Nanobody variants against a SocA-like Panacea domain protein

The target is an antitoxin SocA-like Panacea domain-containing protein from Lactobacillales: MLFGSTTGWAVFLVKEIPGIVTLSAGKHKSYTVNKRRLCTMATKVYAAMTIANWFLVRHAAEMRADDGIDPMTQMKLHKLLYYAQGVHLAVTDAPLFSDDLLAWQHGPVVRSLYDRYKGQRTLDTPITAQEAADYDQVESDQNAAEILEAVYDRYGEYSAAQLREMTHAEAPWAETPHNEVISQDLIERFFKQNIVIQ

The starting binder is a nanobody: QVQLQESGGGLVQPGGSLRLSCAASGFTSNLGALSWVRQAPGEGREWVSAIVVSVTITYYADSVKGRFTIARDNVKNTLYLLMDSLKSDDTAVYYCARAEDPDMEEDLARIWGQGTQVTVSS

Computed backbone of the complex, before any changes:
């Protein structure tokens, strides 16, 4: 159980991840961490849309394998981006993506993603060539890919409403005034304290 | 519509204990997330602890881990903060807060009670 999210969906683009930082406060106390892999080189900083496309492609693979899995919603995508940024900050001391997270009524939001998908609750369109290309780009970055898979495995099983509720309880959103930028320092401290166990 | 009322504060010696209560009314079907925040004199507000009942998650600030315990009585709809091993640095006004559930169309994340004073001094 500590390994092996590969047994659920070893999508052909995802391989077994030996050792990863343990994410606490979720249903799973999942993975041991191979520090040698996480200690390689300076990280790339992506546009949030590129990371969002990784999640869309990754989730599409789940839906192809299981008719019971609902389409991604815009709300859930924003929350997954928030958790991905927080884990990446806590593990690497660097952001995964450059876009700001804003404290909105329903939790952390990325403005550019909202603008891209405004008016759409459910994101159930076929994967485009650009989305697939973005997925492949991120998959070539082993550190980012390992973190994103862990985030998807840990948080992807919650509903959008559950994720919103969780973010409302967390210091980054709770301490940030409405529509202001949630500081990366606050996110990093909270995730080191409550989410990422070393 | 949601109303929050804190109680249980007071003067206590270092090493002492207190139990804060937050009575919450006006909740609908969603239990939501409940939190404690404190503000010391001349300081900004500091998030202390939170509980997300629907997914059985509790969170603590490092400054209070091992000393404070957050709990909720679902029958009475009351949030508690059990504070042990109190230090002078814990002196603050303590507030409870409720995060809004979008399905209920209320903005509760910015609504705070009046607060209850905790003073730890010899």

The site combines a helical surface, around target Glu165, Met166 and Ala169, with neighboring loops. The binder's CDR2 and framework Trp47 lie against the helical surface, while CDR3 reaches target His106, His168 and Trp173. Numbering is sequential along each chain and follows no antibody scheme. All structures, and all judgments of whether an edit helps, hurts or leaves binding unchanged, are computed rather than measured. Each step edits the running best, initially the starting binder.

Step 1, I57W in CDR2, is predicted to weaken binding. Binder Ile57 rests against target Met166, and with tryptophan in its place the nanobody cannot be positioned reliably. The indole may be too large for a spot that suits a compact hydrophobic side chain. Isoleucine stays.

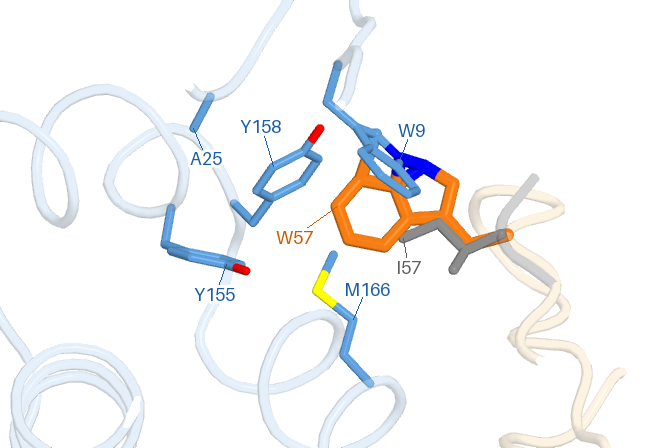
I57W is shown with target Trp9, Ala25, Tyr155, Tyr158 and Met166, with the old side chain gray, the new one orange and target residues blue. Here and below, any dashes link polar atoms that lie close in one sampled model; the text counts only contacts that most of the models share.

Step 2 pairs A33L in CDR1 with P102L in CDR3 and comes out far behind in the prediction. Beforehand, binder Ala33 sits against target Ala169, and binder Pro102 against target His106 and Arg164. The variant has no dependable bound arrangement. Leucine might crowd the close alanine pairing, but the two effects cannot be separated, and both edits are dropped.

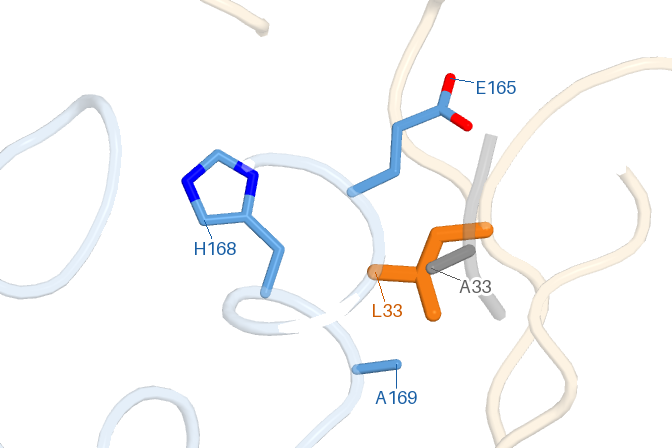
A33L is shown with target Glu165, His168 and Ala169.

In step 3, the CDR3 edits A99P and A109S are together predicted to be helpful. Binder Pro99 keeps the contacts alanine makes with target His168 and Trp173, whereas Ser109 gives up its predecessor's contact with that tryptophan. The backbone of binder Glu105 gains a hydrogen bond to target Gln105. Proline may stiffen the loop's base while offering a ring to the aromatic side chains, although neither edit is tested alone. Both enter the running best.

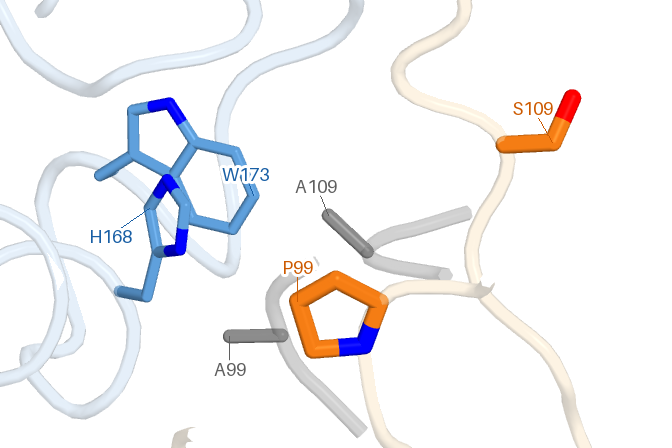
A99P and A109S are shown with target His168 and Trp173.

L108K, the CDR3 edit of step 4, is expected to enhance affinity. Binder Leu108 lies against target Trp104, Gln105 and His178. Lysine instead lies along target Ala103, Trp173 and His178 and hydrogen bonds to the backbone of target Trp173 and Thr176. Its hydrocarbon stem probably preserves packing while its amine reaches carbonyls that leucine cannot bond with. Target Gln105 now bonds to the binder backbone at 108 and 109 instead of 105, and binder Arg110 loses contact with target Ala174. The lysine is carried forward.

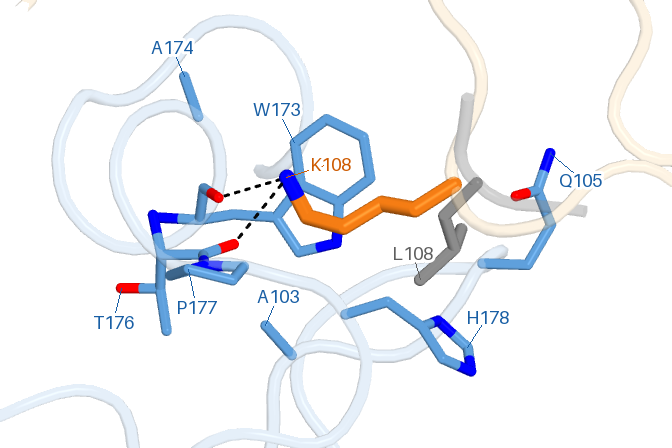
L108K is shown with target Ala103, Gln105, Trp173, Ala174, Thr176, Pro177 and His178.

The step 5 variant, with V52F and P102E, is expected to be a much weaker binder. In the running best, Val52 of CDR2 fits against target Glu165 and Met166, while binder Pro102 contacts target Arg164 and His106, bonding to the latter through its backbone. No trustworthy placement emerges after the edits. Crowding by phenylalanine or a poorly placed negative charge could be responsible, and neither edit is kept.

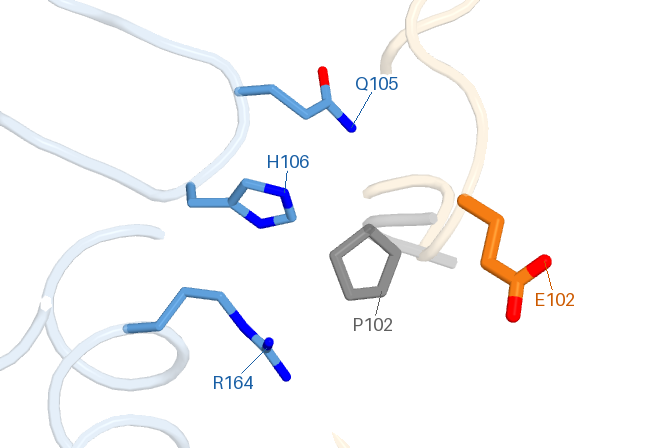
P102E is laid onto the earlier design's pose, beside target Gln105, His106 and Arg164.

Step 6, G32Y in CDR1, is predicted to be harmless but no improvement. Glycine and tyrosine alike only graze target Glu165. Elsewhere, binder Asp103 gains a salt bridge with target Arg164 and binder Pro102 meets target Gln105, while binder Ala33 and Lys108 lose contact with target His168 and Trp173, respectively. These shifts may offset one another, and the running best keeps glycine.

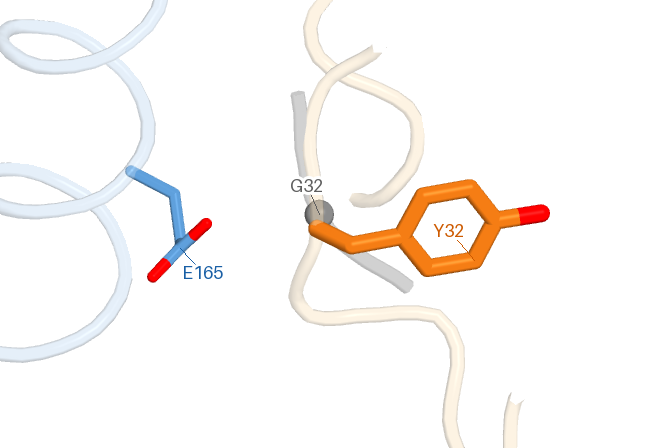
G32Y is shown beside target Glu165.

In step 7, D101H in CDR3 is expected to reduce affinity. Either side chain makes only glancing contact with target Gln105, so local contacts do not explain the result. Binder Lys108, however, loses its packing against target Trp173 and its bonds to the backbone of target Trp173 and Thr176. The aspartate may help shape the loop, and it is retained.

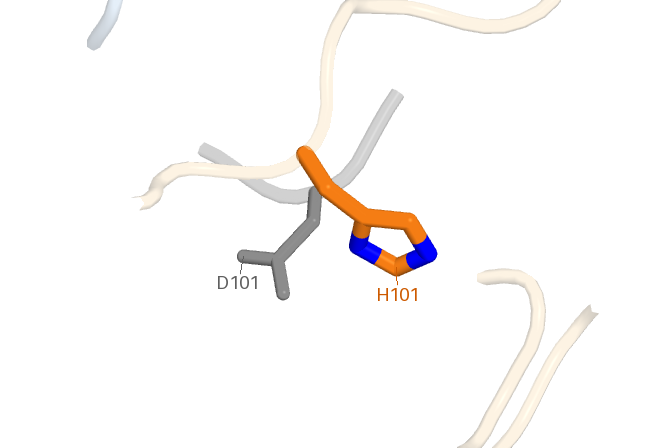
D101H is shown with no target residue close enough to draw.

Step 8, S54V in CDR2, is predicted to be harmful. Binder Ser54 hydrogen bonds to target Glu165, whereas valine merely brushes that residue and target Gln162. The likely cost is the loss of a hydroxyl partner for the carboxylate, with little packing in return. Serine stays.

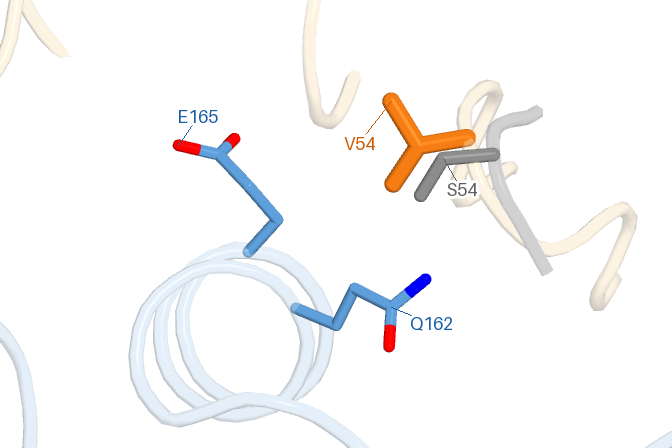
S54V is shown with target Gln162 and Glu165.

G32K and I57P, combined in step 9, are predicted to weaken binding greatly. Binder Gly32 is marginal to target Glu165, and binder Ile57 covers target Met166; the variant's placement is too uncertain to assign new contacts. Proline could distort CDR2, but tolerance of tyrosine at binder position 32 does not establish that a charged lysine is harmless there. Both edits are discarded.

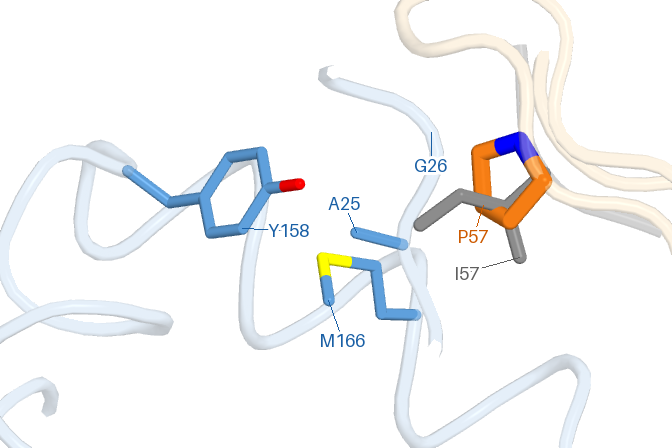
I57P is laid onto the earlier design's pose, with target Ala25, Gly26, Tyr158 and Met166.

Step 10, S109Q in CDR3, comes out about level in the prediction. Binder Ser109 bonds through its backbone to target Gln105, while glutamine makes no lasting contact with the target. That bond therefore seems to contribute little by itself. The running best is unchanged.

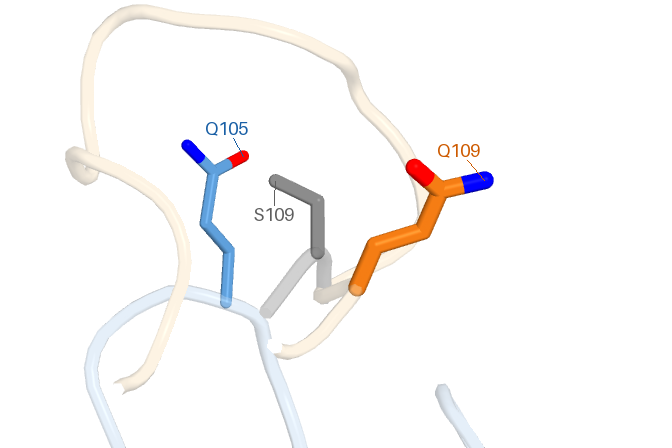
S109Q is shown beside target Gln105.

In step 11, P102N is predicted to strengthen binding. Binder Pro102 contacts target His106 and Arg164, with a backbone bond to the histidine, whereas asparagine settles against target Gln105. Binder Glu105 gains packing against target Trp104 and a backbone-to-backbone bond with target Gln105, and binder Ile57 meets target Ala25. Releasing the proline constraint with a small, neutral polar residue may let CDR3 fit the target loop more closely. Asparagine joins the running best.

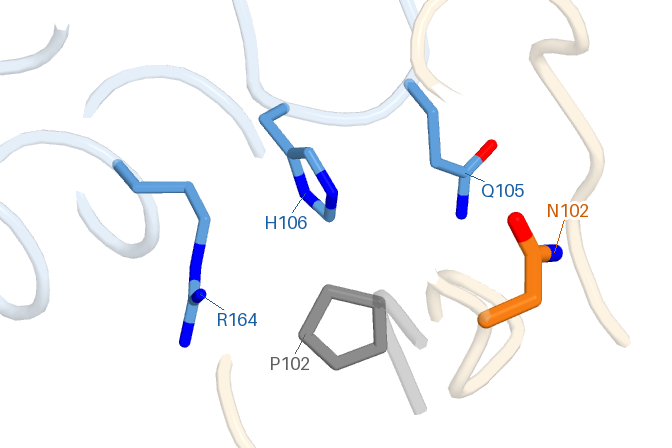
P102N is shown with target Gln105, His106 and Arg164.

Step 12 makes S54I and E105L, which are expected to reduce affinity sharply. Binder Ile54 trades serine's bond to target Glu165 for packing against target Gln162, and binder Leu105 lacks glutamate's contacts with target Trp104 and Gln105. Binder Asn102 also leaves target Gln105, and binder Glu106 and Lys108 lose backbone bonds to target His178. A new backbone bond from binder Ala33 to target Glu165 apparently cannot offset the disturbance to both loops. Neither edit is adopted.

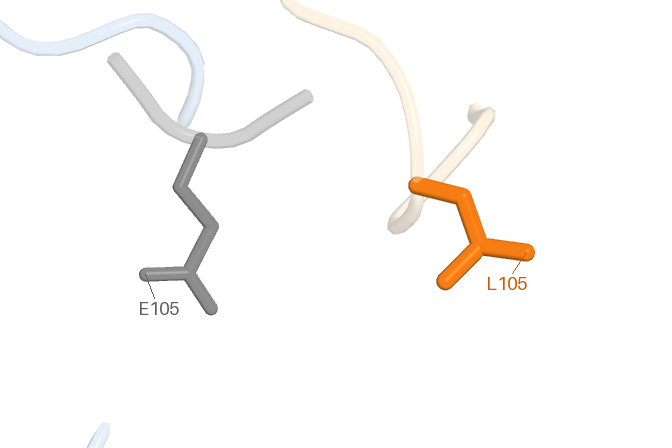
E105L is shown with the old binder laid onto the new pose and no target residue close enough to draw.

With T56D in CDR2 and K108Y, step 13 comes out behind in the prediction. Binder position 56 stays peripheral, skimming target Gly26 before and Lys27 after. Binder Tyr108 lies against target Ala103, Trp173 and His178 and still bonds to the backbone of target Thr176, but lacks lysine's hydrogen bonds to target Trp173 and His178. Binder Glu105 gains contact with target His106, and binder Ile57 leaves target Ala25. The lost bonds are a plausible, unisolated cause, and the running best stands.

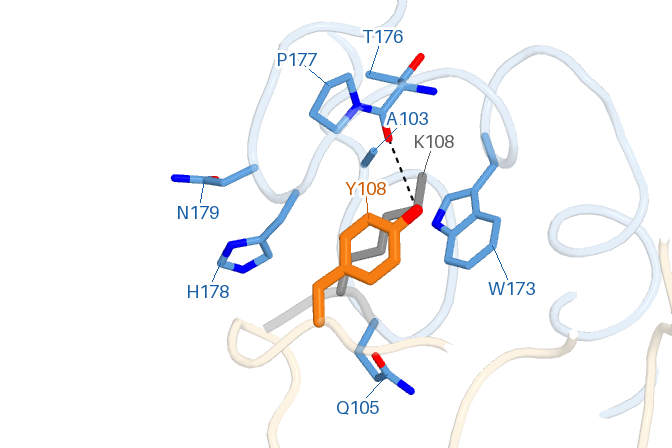
K108Y is shown with target Ala103, Gln105, Trp173, Thr176, Pro177, His178 and Asn179.

In step 14, S54G together with R110Y is predicted to be very harmful. Glycine removes the binder's hydroxyl bond to target Glu165. In CDR3, Tyr110 keeps arginine's contact with target Trp173 but neither touches target Ala174 nor bonds to its backbone. Binder Ile57 again leaves target Ala25. Losing a polar anchor in each loop may explain the size of the effect, and both edits are rejected.

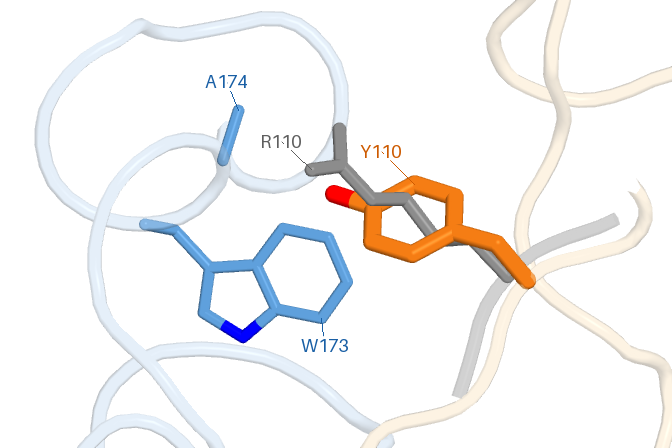
R110Y is shown with target Trp173 and Ala174.

Step 15 combines T56D with D107E, and the result is expected to be a stronger binder. In CDR3, Glu107 retains aspartate's contact with target His178 and adds a backbone-to-backbone bond with target Gln105. Binder Asp56 loses threonine's faint contact with target Gly26, and binder Ile57 parts from target Ala25. The longer glutamate may let the main chain approach the target while the side chain still reaches the histidine, but the credit belongs to the pair. Both are kept.

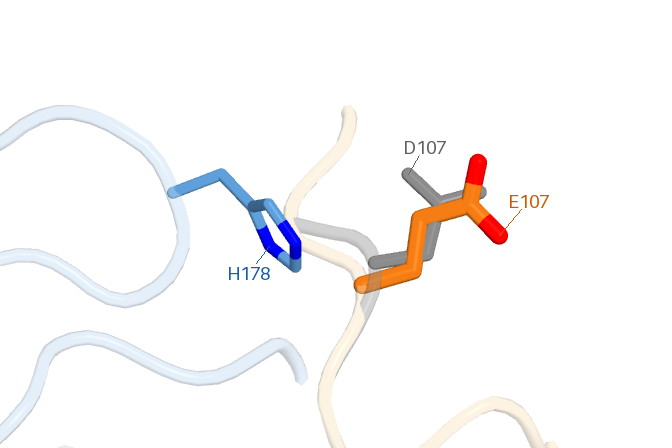
D107E is shown beside target His178.

Step 16, E107P, is predicted to leave binding about the same. Proline still rests against target His178 but, having no amide hydrogen, lacks glutamate's backbone bond with target Gln105. Binder Lys108 loses a bond to the backbone of target Ala174, while the backbone of binder Met104 gains one to target His106, perhaps in compensation. Glutamate is retained.

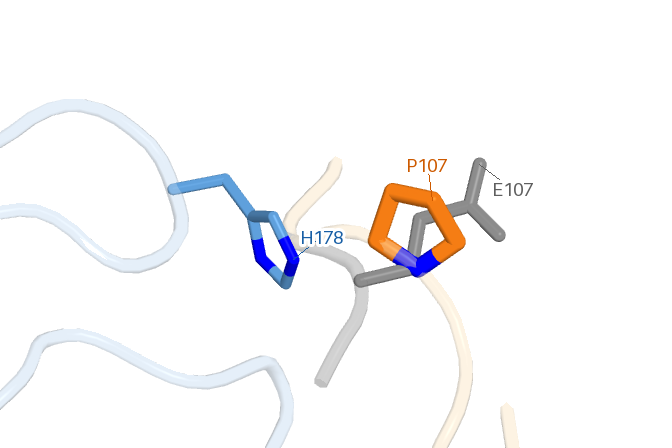
E107P is shown beside target His178.

The best design overall carries T56D, A99P, P102N, D107E, L108K and A109S. It comes out far ahead of the start in the prediction, with a confidently modelled interface.

Its sequence is: QVQLQESGGGLVQPGGSLRLSCAASGFTSNLGALSWVRQAPGEGREWVSAIVVSVDITYYADSVKGRFTIARDNVKNTLYLLMDSLKSDDTAVYYCARPEDNDMEEEKSRIWGQGTQVTVSS

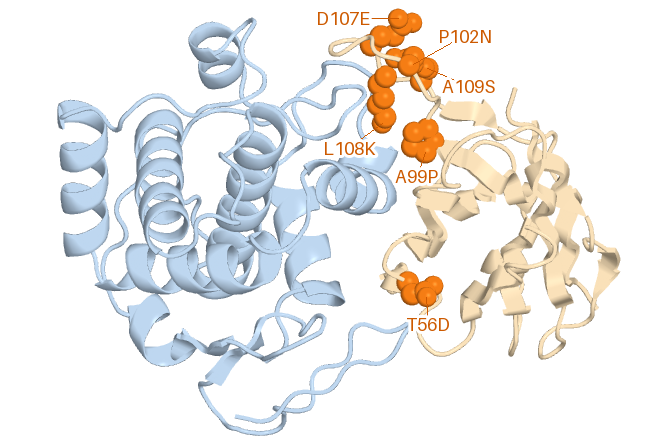
The whole final complex is shown with the target pale blue, the binder pale orange and side chains that differ from the start as orange spheres.

On the target's helical surface, the predictions favor compact binder side chains: Ala33 against target Ala169, Val52 and Ile57 around target Met166, and the Ser54 hydroxyl for target Glu165. Binder Trp47 and Tyr59 add aromatic packing against target Phe190 and hydrogen bonds nearby, although no step tests them.

In CDR3, the predictions favor a polar loop whose backbone bonds to target Gln105, His106 and His178. The preferred version has Pro99 at its base, Asn102 against target Gln105, and glutamates at 105 to 107, with binder Glu106 forming a salt bridge to target Arg111. Binder positions 108 and 110 suit long hydrogen bond donors, lysine and arginine, which lie along target Trp173 and reach backbone carbonyls.

The predictions disfavor tryptophan at binder position 57, histidine at 101 and removal of the hydroxyl at 54. Larger residues at 33 and 52, proline at 57, leucine at 105 and tyrosine at 108 or 110 are also suspect, though seen only in paired edits. Binder positions 32, 107 and 109 each tolerate a quite different side chain with little predicted change.